The target is a bacterial tail protein.

Target sequence: MKVKIQEAAGLRGVFRLKVFKKGKLFETYEDNNLIVSGAKEALAHLLAGQGTGKNLTSIGFGTNGAVPLPEDTALKNAFVKDVTKITFPKQGYVEFSWDLLTSEANGKEIIEFGLLLSDGTLFSRKTRIKPISKDSDIALEGQWEIIF

Starting minibinder sequence: SWEDGLPPTIQLALSLLESAELAWQRNARYYPERRRQRLREIEEMEDASEEEKEEMRREVEEEWRRQQQELVEDQQQMQEWGPWIMQKIKELQ

Predicted complex (target, then binder):
């Protein structure tokens, strides 16, 4: 029996990733059917912390390949940075643009991505099957969209 | 507050508009500071000809112009999204 999560959970999303090697596009990936399951802890922080400056502003690159679950609370050994932009490309869409520079997270075996609140609380996770072995020749770009 | 009675999805949407405004403000501060820093670095270069420096300055100004246009466009998107949220709230009435 499937447990129904409250209305804030289960929003649709899009995840886009481009991998550049030595400045040349090496891989493009897109998942148009992402389930954005706002983690219960993150939703509680956002709703309880109104006006406190807790915002959904960060992307994390971690090493846990386990299937994302609503009970997830953290990324593993993550490198975290601010998203570069938050925009509204069309009605009902919120788009988080992000990158990972050639100087960042080198040596990390990236297999998961997460949207994080400004206090580090995990909002949502996306995993991939094949890790990215991050090094100084590699840069990433991408977007995480939430559709209302 | 009045937001506390709204469905969690609408509360999230309002929170994301706030997040976008903060990111916009950060970029609005960062872009002109970065421009000044780049121009200073070019001025202080000892291993570049004046012709090379002028070309670099043109690139800085072109990037700055592009960034100013992006800030305007991004702000317009935020303005359009606000009415969409308000319409969703009205549909709850």
């Amino acid at each position: 029996m499937k447990v129904k999560i409250q209305e804030a959970a289960g929003l649709r999303g899009v995840f886009r990733l481009k991998v550049f090697k030595k400045g040349k596009l090496f891989e493009t990936y897109e998942d148009n059917n992402l389930i954005v399951s706002g983690a219960k802890e993150a939703l509680a922080h956002l709703l309880a912390g109104q006006g406190t400056g807790k915002n959904l502003t960060s992307i994390g690159f971690g090493t846990n390949g386990a299937v994302p679950l609503p009970e997830d609370t953290a990324l593993k050994n993550a490198f975290v940075k601010d998203v570069t932009k938050i925009t509204f490309p069309k009605q009902g869409y919120v788009e988080f643009s992000w990158d990972l520079l050639t100087s960042e997270a080198n040596g990390k075996e990236i297999i998961e991505f997460g949207l994080l609140l400004s206090d580090g609380t995990l909002f949502s996770r996306k995993t991939r099957i094949k890790p990215i072995s991050k090094d100084s020749d590699i840069a990433l770009e991408g977007q995480w969209e939430i559709i209302f | 507050s009045w937001e506390d009675g709204l469905p969690p999805t609408i509360q999230l949407a309002l929170s994301l508009l706030e997040s976008a405004e903060l990111a916009w403000q950060r970029n609005a501060r960062y872009y002109p500071e970065r421009r000044r820093q780049r121009l200073r670095e070019i001025e202080e270069m000892e291993d570049a000809s004046e012709e090379e420096k002028e070309e670099m300055r043109r690139e800085v100004e072109e990037e700055w112009r592009r960034q100013q246009q992006e800030l305007v466009e991004d702000q317009q998107q935020m303005q359009e999204w606000g009415p969409w949220i308000m319409q969703k709230i009205k549909e709850l009435q």

Every structure and outcome here reflects how a prediction model sees the interface, and none comes from a laboratory measurement.

Q: What happens when the binder's second helix receives W81V and W84S?

A: The design ranks far lower, and the baseline stays. Trp81 lies against the target's Phe88, Val94 and Phe148, and Trp84 against Gln91, Gly92 and Phe148. With both replaced, the model cannot place the binder reliably. Losing so much nonpolar surface is a likely cause, though the two effects cannot be separated.

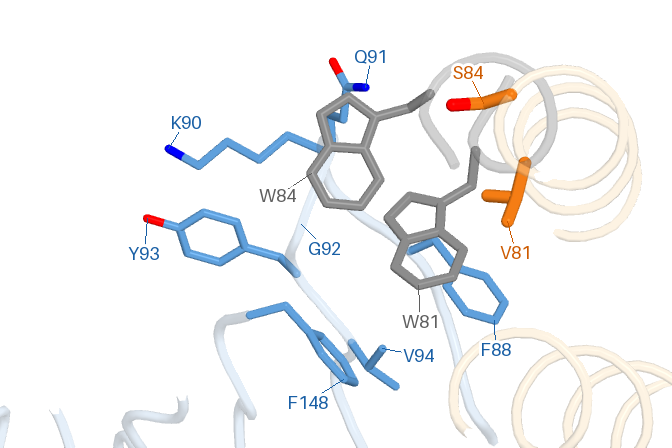
W81V and W84S near the target's Phe88, Gln91, Val94 and Phe148, with old side chains gray, new ones orange and target residues blue. Throughout, dashed lines are the polar contacts of just the one model drawn; a bond that most other predictions lack is treated as absent in the text.

Q: What does A23V do in the binder's first helix?

A: It ranks higher and becomes the baseline. Ala23 touches the target's Ile86, while valine also reaches Thr57 and Lys85. Its two extra carbons probably fill spare room against these strand residues.

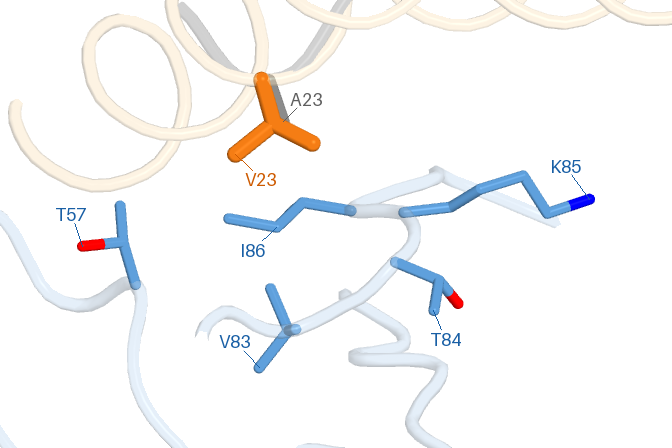
A23V beside the target's Thr57, Lys85 and Ile86.

Q: How does A20L fare, one turn earlier in that helix?

A: It is far inferior by the score and is dropped. Ala20 nestles against the target's Ile86 and Phe88, but leucine yields no dependable model of the complex. The space may be too tight for a bulky side chain.

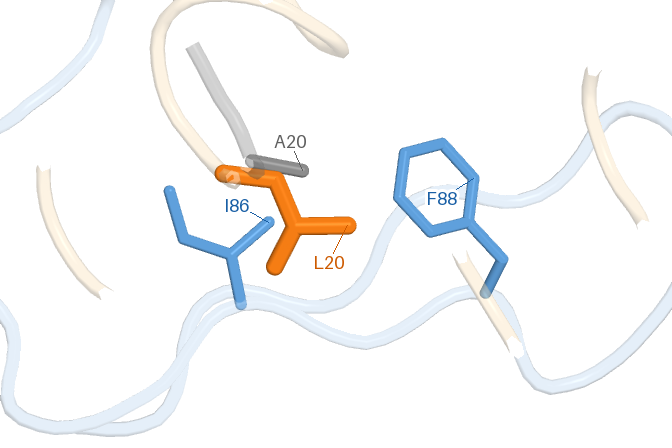
A20L with the target's Ile86 and Phe88.

Q: What about E18V with L22P, both in the first helix?

A: The pair ranks far lower and is discarded. The binder's Glu18 only grazes the target's Asn55, whereas Leu22 rests against it, and the mutant has no convincing placement. Proline is the natural suspect, since it lacks the backbone hydrogen that a helix needs for hydrogen bonding.

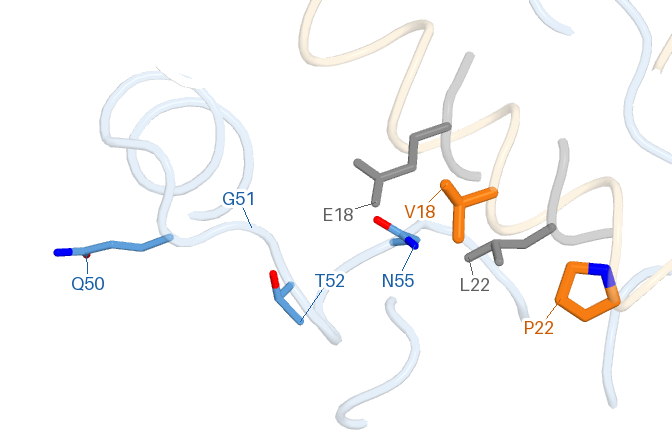
E18V and L22P near the target's Gly51 and Asn55.

Q: How does A20Q compare with the baseline?

A: It ranks lower, so alanine stays. Glutamine still meets the target's Ile86 and Phe88, but brings extra bulk and a polar amide to a nonpolar spot. Together with the leucine result, this suggests that binder position 20 needs to be small.

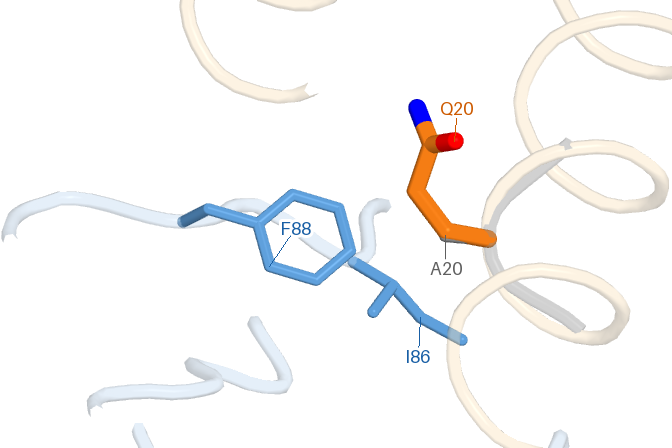
A20Q against the target's Ile86 and Phe88.

Q: What follows from L16F in the first helix?

A: The ranking is about level, and the mutation is not kept. Leu16 sits among the target's Leu56, Val94, Phe96 and Phe148. Phenylalanine keeps these neighbours and adds Phe123 and Ile146, while the binder's Pro8 picks up the target's Val3. The pocket seems to accept either hydrophobic residue, and the extra contacts bring no clear gain.

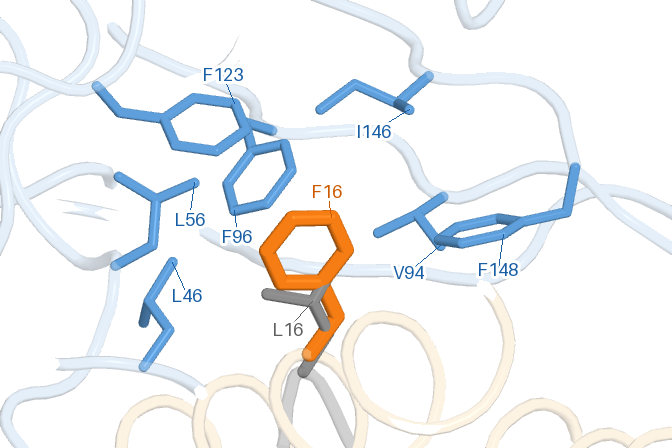
L16F among the target's Leu56, Val94, Phe96, Phe123, Ile146 and Phe148.

Q: What if A20G and W81F are made together, one in each helix?

A: The design is superior by the score, and both mutations join Val23 in the baseline. Gly20 only brushes the target's Ile86 and Phe88, which alanine leaned on. Phe81 keeps tryptophan's contacts with the target's Phe88, Gly92 and Val94, but gives up Tyr93 and Phe148. Smaller residues around Phe88 may let the helices settle more comfortably, but neither mutation can be credited alone.

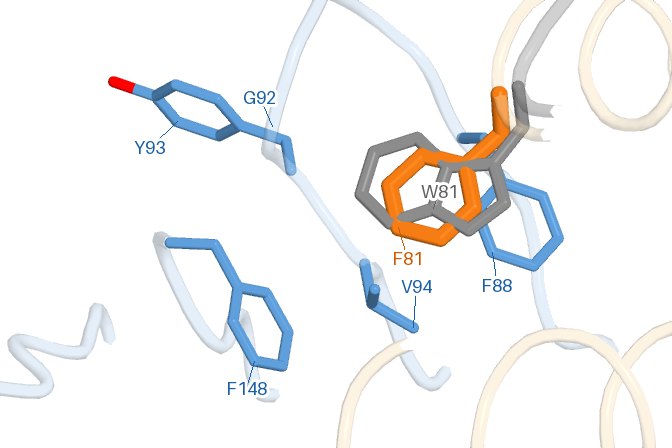
W81F with the target's Phe88, Gly92, Tyr93, Val94 and Phe148.

Q: Where does the binder stand with E18V and D74E?

A: It ranks about the same, leaving the baseline unchanged. Val18 skims the target's Asn55 as glutamate did. In the second helix, Glu74 preserves aspartate's salt bridge to the target's Lys85 and its contact with Thr87, so either acid appears to serve. The tolerance of Val18 here also points to proline as the earlier problem.

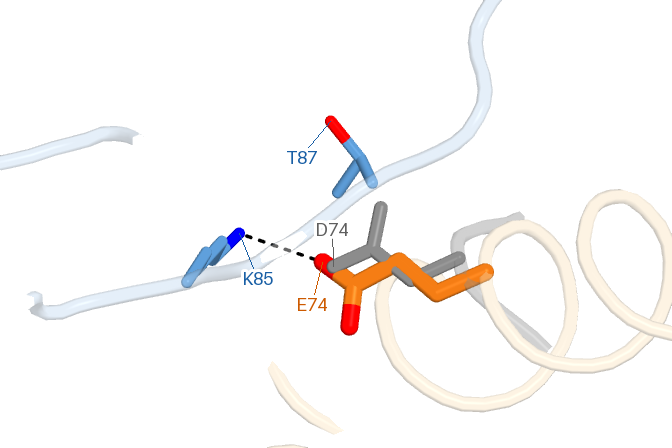
D74E beside the target's Lys85 and Thr87.

Q: What is the effect of Q77G in the second helix?

A: The ranking hardly moves, and glutamine is retained. Gln77 lies against the target's Phe88 and hydrogen-bonds to its backbone, whereas glycine makes only glancing contact. That bond apparently adds little, perhaps because water can take its place.

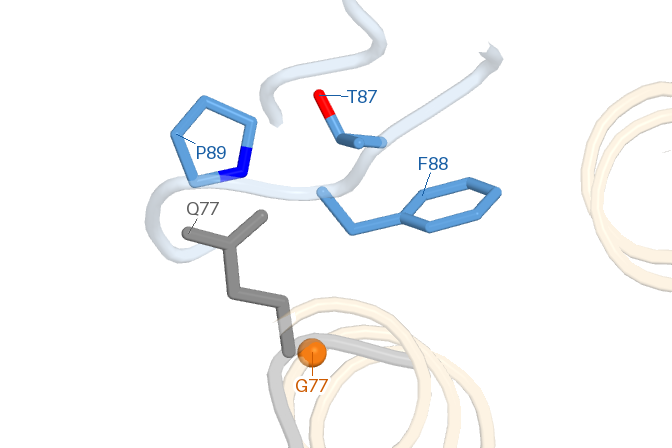
Q77G near the target's Thr87, Phe88 and Pro89.

Q: How do E70V and M78L perform in the same helix?

A: They rank lower and are set aside. Val70 cannot form the salt bridge that Glu70 makes with the target's Lys85. Leu78 touches the target's Phe88 as methionine did, but the binder's Leu17 loses contact with that ring. Either the missing charge or the altered packing could be responsible.

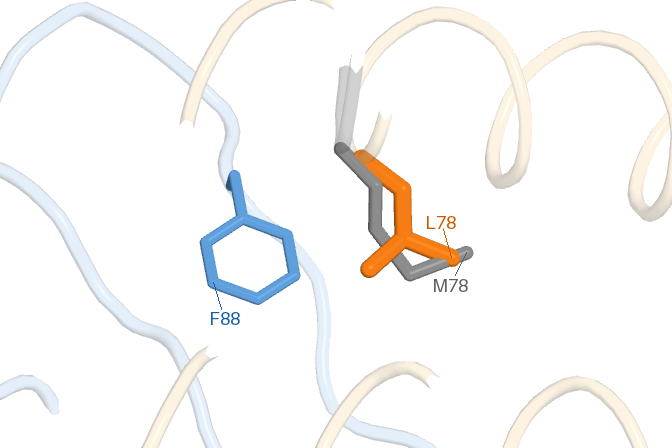
M78L against the target's Phe88.

Q: What comes of pairing L16A with W84T?

A: The result is far inferior by the score, so the baseline holds. Ala16 keeps the target's Val94 and Phe148 but no longer reaches Leu56 or Phe96. Thr84 retains Gln91 while losing Gly92 and Phe148. The binder's Leu22 and Val23 also slip from the target's Asn55 and Thr57, although Pro8 gains Leu43. Shrinking both large side chains plausibly hollows out the interface.

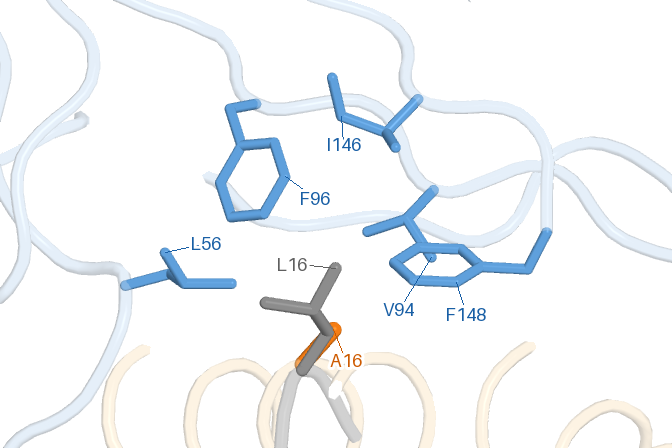
L16A among the target's Leu56, Val94, Phe96 and Phe148.

Q: And W2M, in the binder's opening loop, with L12A in the first helix?

A: This design ranks lower and is not adopted. Neither residue at position 2 holds a lasting contact. Leu12 reaches the target's Leu43, Phe123 and Phe148, but alanine keeps only Phe148. New contacts from the binder's Thr9, Ser15 and Leu16 to the target's Leu11, Leu46 and Ile146 do not make up the difference. Lost hydrophobic packing at position 12 is the likelier cause, though it is not tested alone.

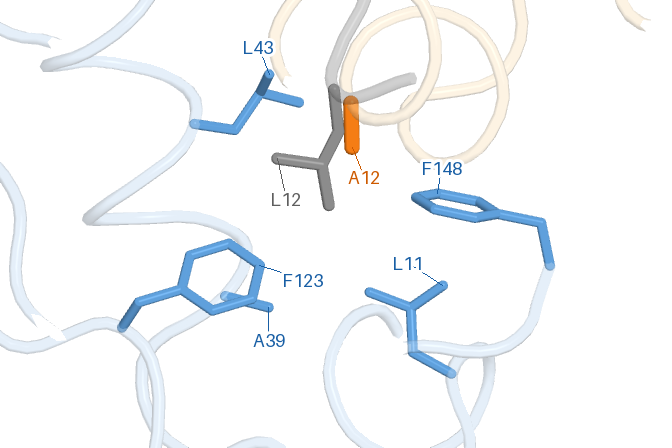
L12A with the target's Leu43, Phe123 and Phe148.

Q: How does the binder respond to E3M and W84L?

A: It is inferior by the score, and neither mutation is kept. In the loop, Met3 finds the target's Gln50 where glutamate had no regular partner, and the binder's Ser15 gains Leu46. Leu84, however, keeps only the target's Gln91, losing Gly92 and Phe148. Every design that replaces Trp84 ranks lower, which suggests its broad ring matters, although each carries a second mutation.

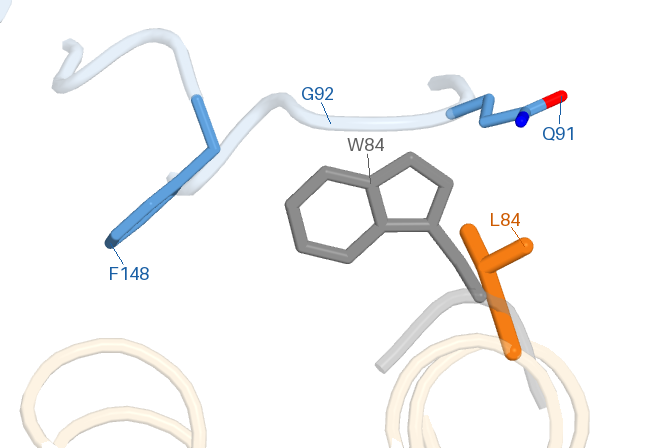
W84L near the target's Gln91, Gly92 and Phe148.

Q: What do E3I and E18Q bring?

A: They roughly tie with the baseline, which stays. The binder's Ile3, like glutamate, has no persistent partner. Gln18 lightly touches the target's Gly51 as well as Asn55. Both positions seem too peripheral for these swaps to matter.

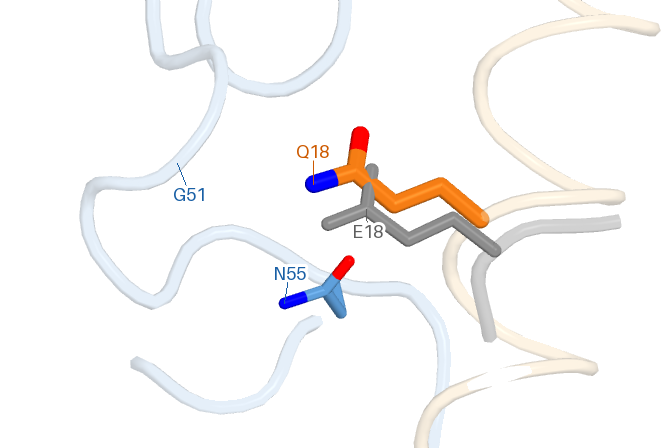
E18Q near the target's Gly51 and Asn55.

Q: What happens with S19H in the first helix?

A: It ranks lower, so serine remains. Ser19 hydrogen-bonds to the backbone of the target's Leu56. Histidine gives up that bond and presses against Asn55, Thr57 and Ile86. The binder's Ser15 gains hydrogen bonds to Asn55, but Leu22 and Val23 lose their contacts with Asn55 and Thr57. The ring probably crowds a site that suits a small hydroxyl group.

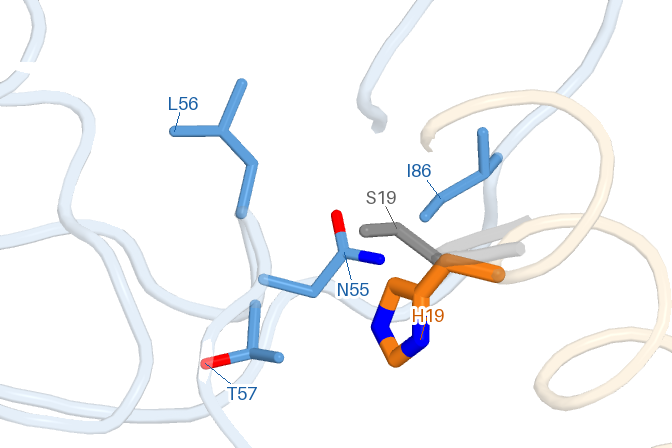
S19H among the target's Asn55, Leu56, Thr57 and Ile86.

The best design overall carries A20G, A23V and W81F. It ranks far higher than the start, and its interface is predicted with confidence.

Final sequence: SWEDGLPPTIQLALSLLESGELVWQRNARYYPERRRQRLREIEEMEDASEEEKEEMRREVEEEWRRQQQELVEDQQQMQEFGPWIMQKIKELQ

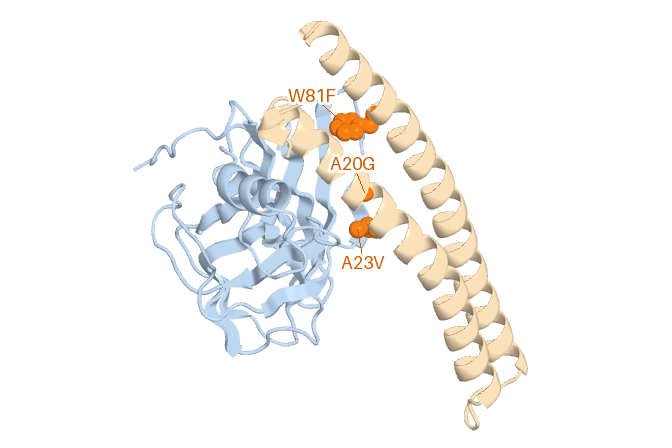
The whole final complex, with the target pale blue, the binder pale orange and the side chains that differ from the start as orange spheres.

What does this target want from a binder? The predictions favor large hydrophobic side chains over its nonpolar patch: leucine at binder position 12, leucine or phenylalanine at 16, and tryptophan at 84, all reaching the target's Phe148. Around the target's Phe88, they favor phenylalanine at 81 together with glycine at 20, with Leu17 and Met78 alongside.

Along the target's Leu56, Thr57 and Ile86, the preferred binder residues are a small hydrogen-bonding serine at 19 and a compact valine at 23. The best model also pairs the binder's acids at 70 and 74 with the target's Lys85. Its Arg26 forms a salt bridge with the target's Asp82 and, like Asn27, bonds to the target's backbone, though neither is varied here.

Binder positions 3, 18 and 77 look tolerant. The predictions argue against bulk at 19 or 20, proline within the first helix, and small replacements for the large hydrophobic residues.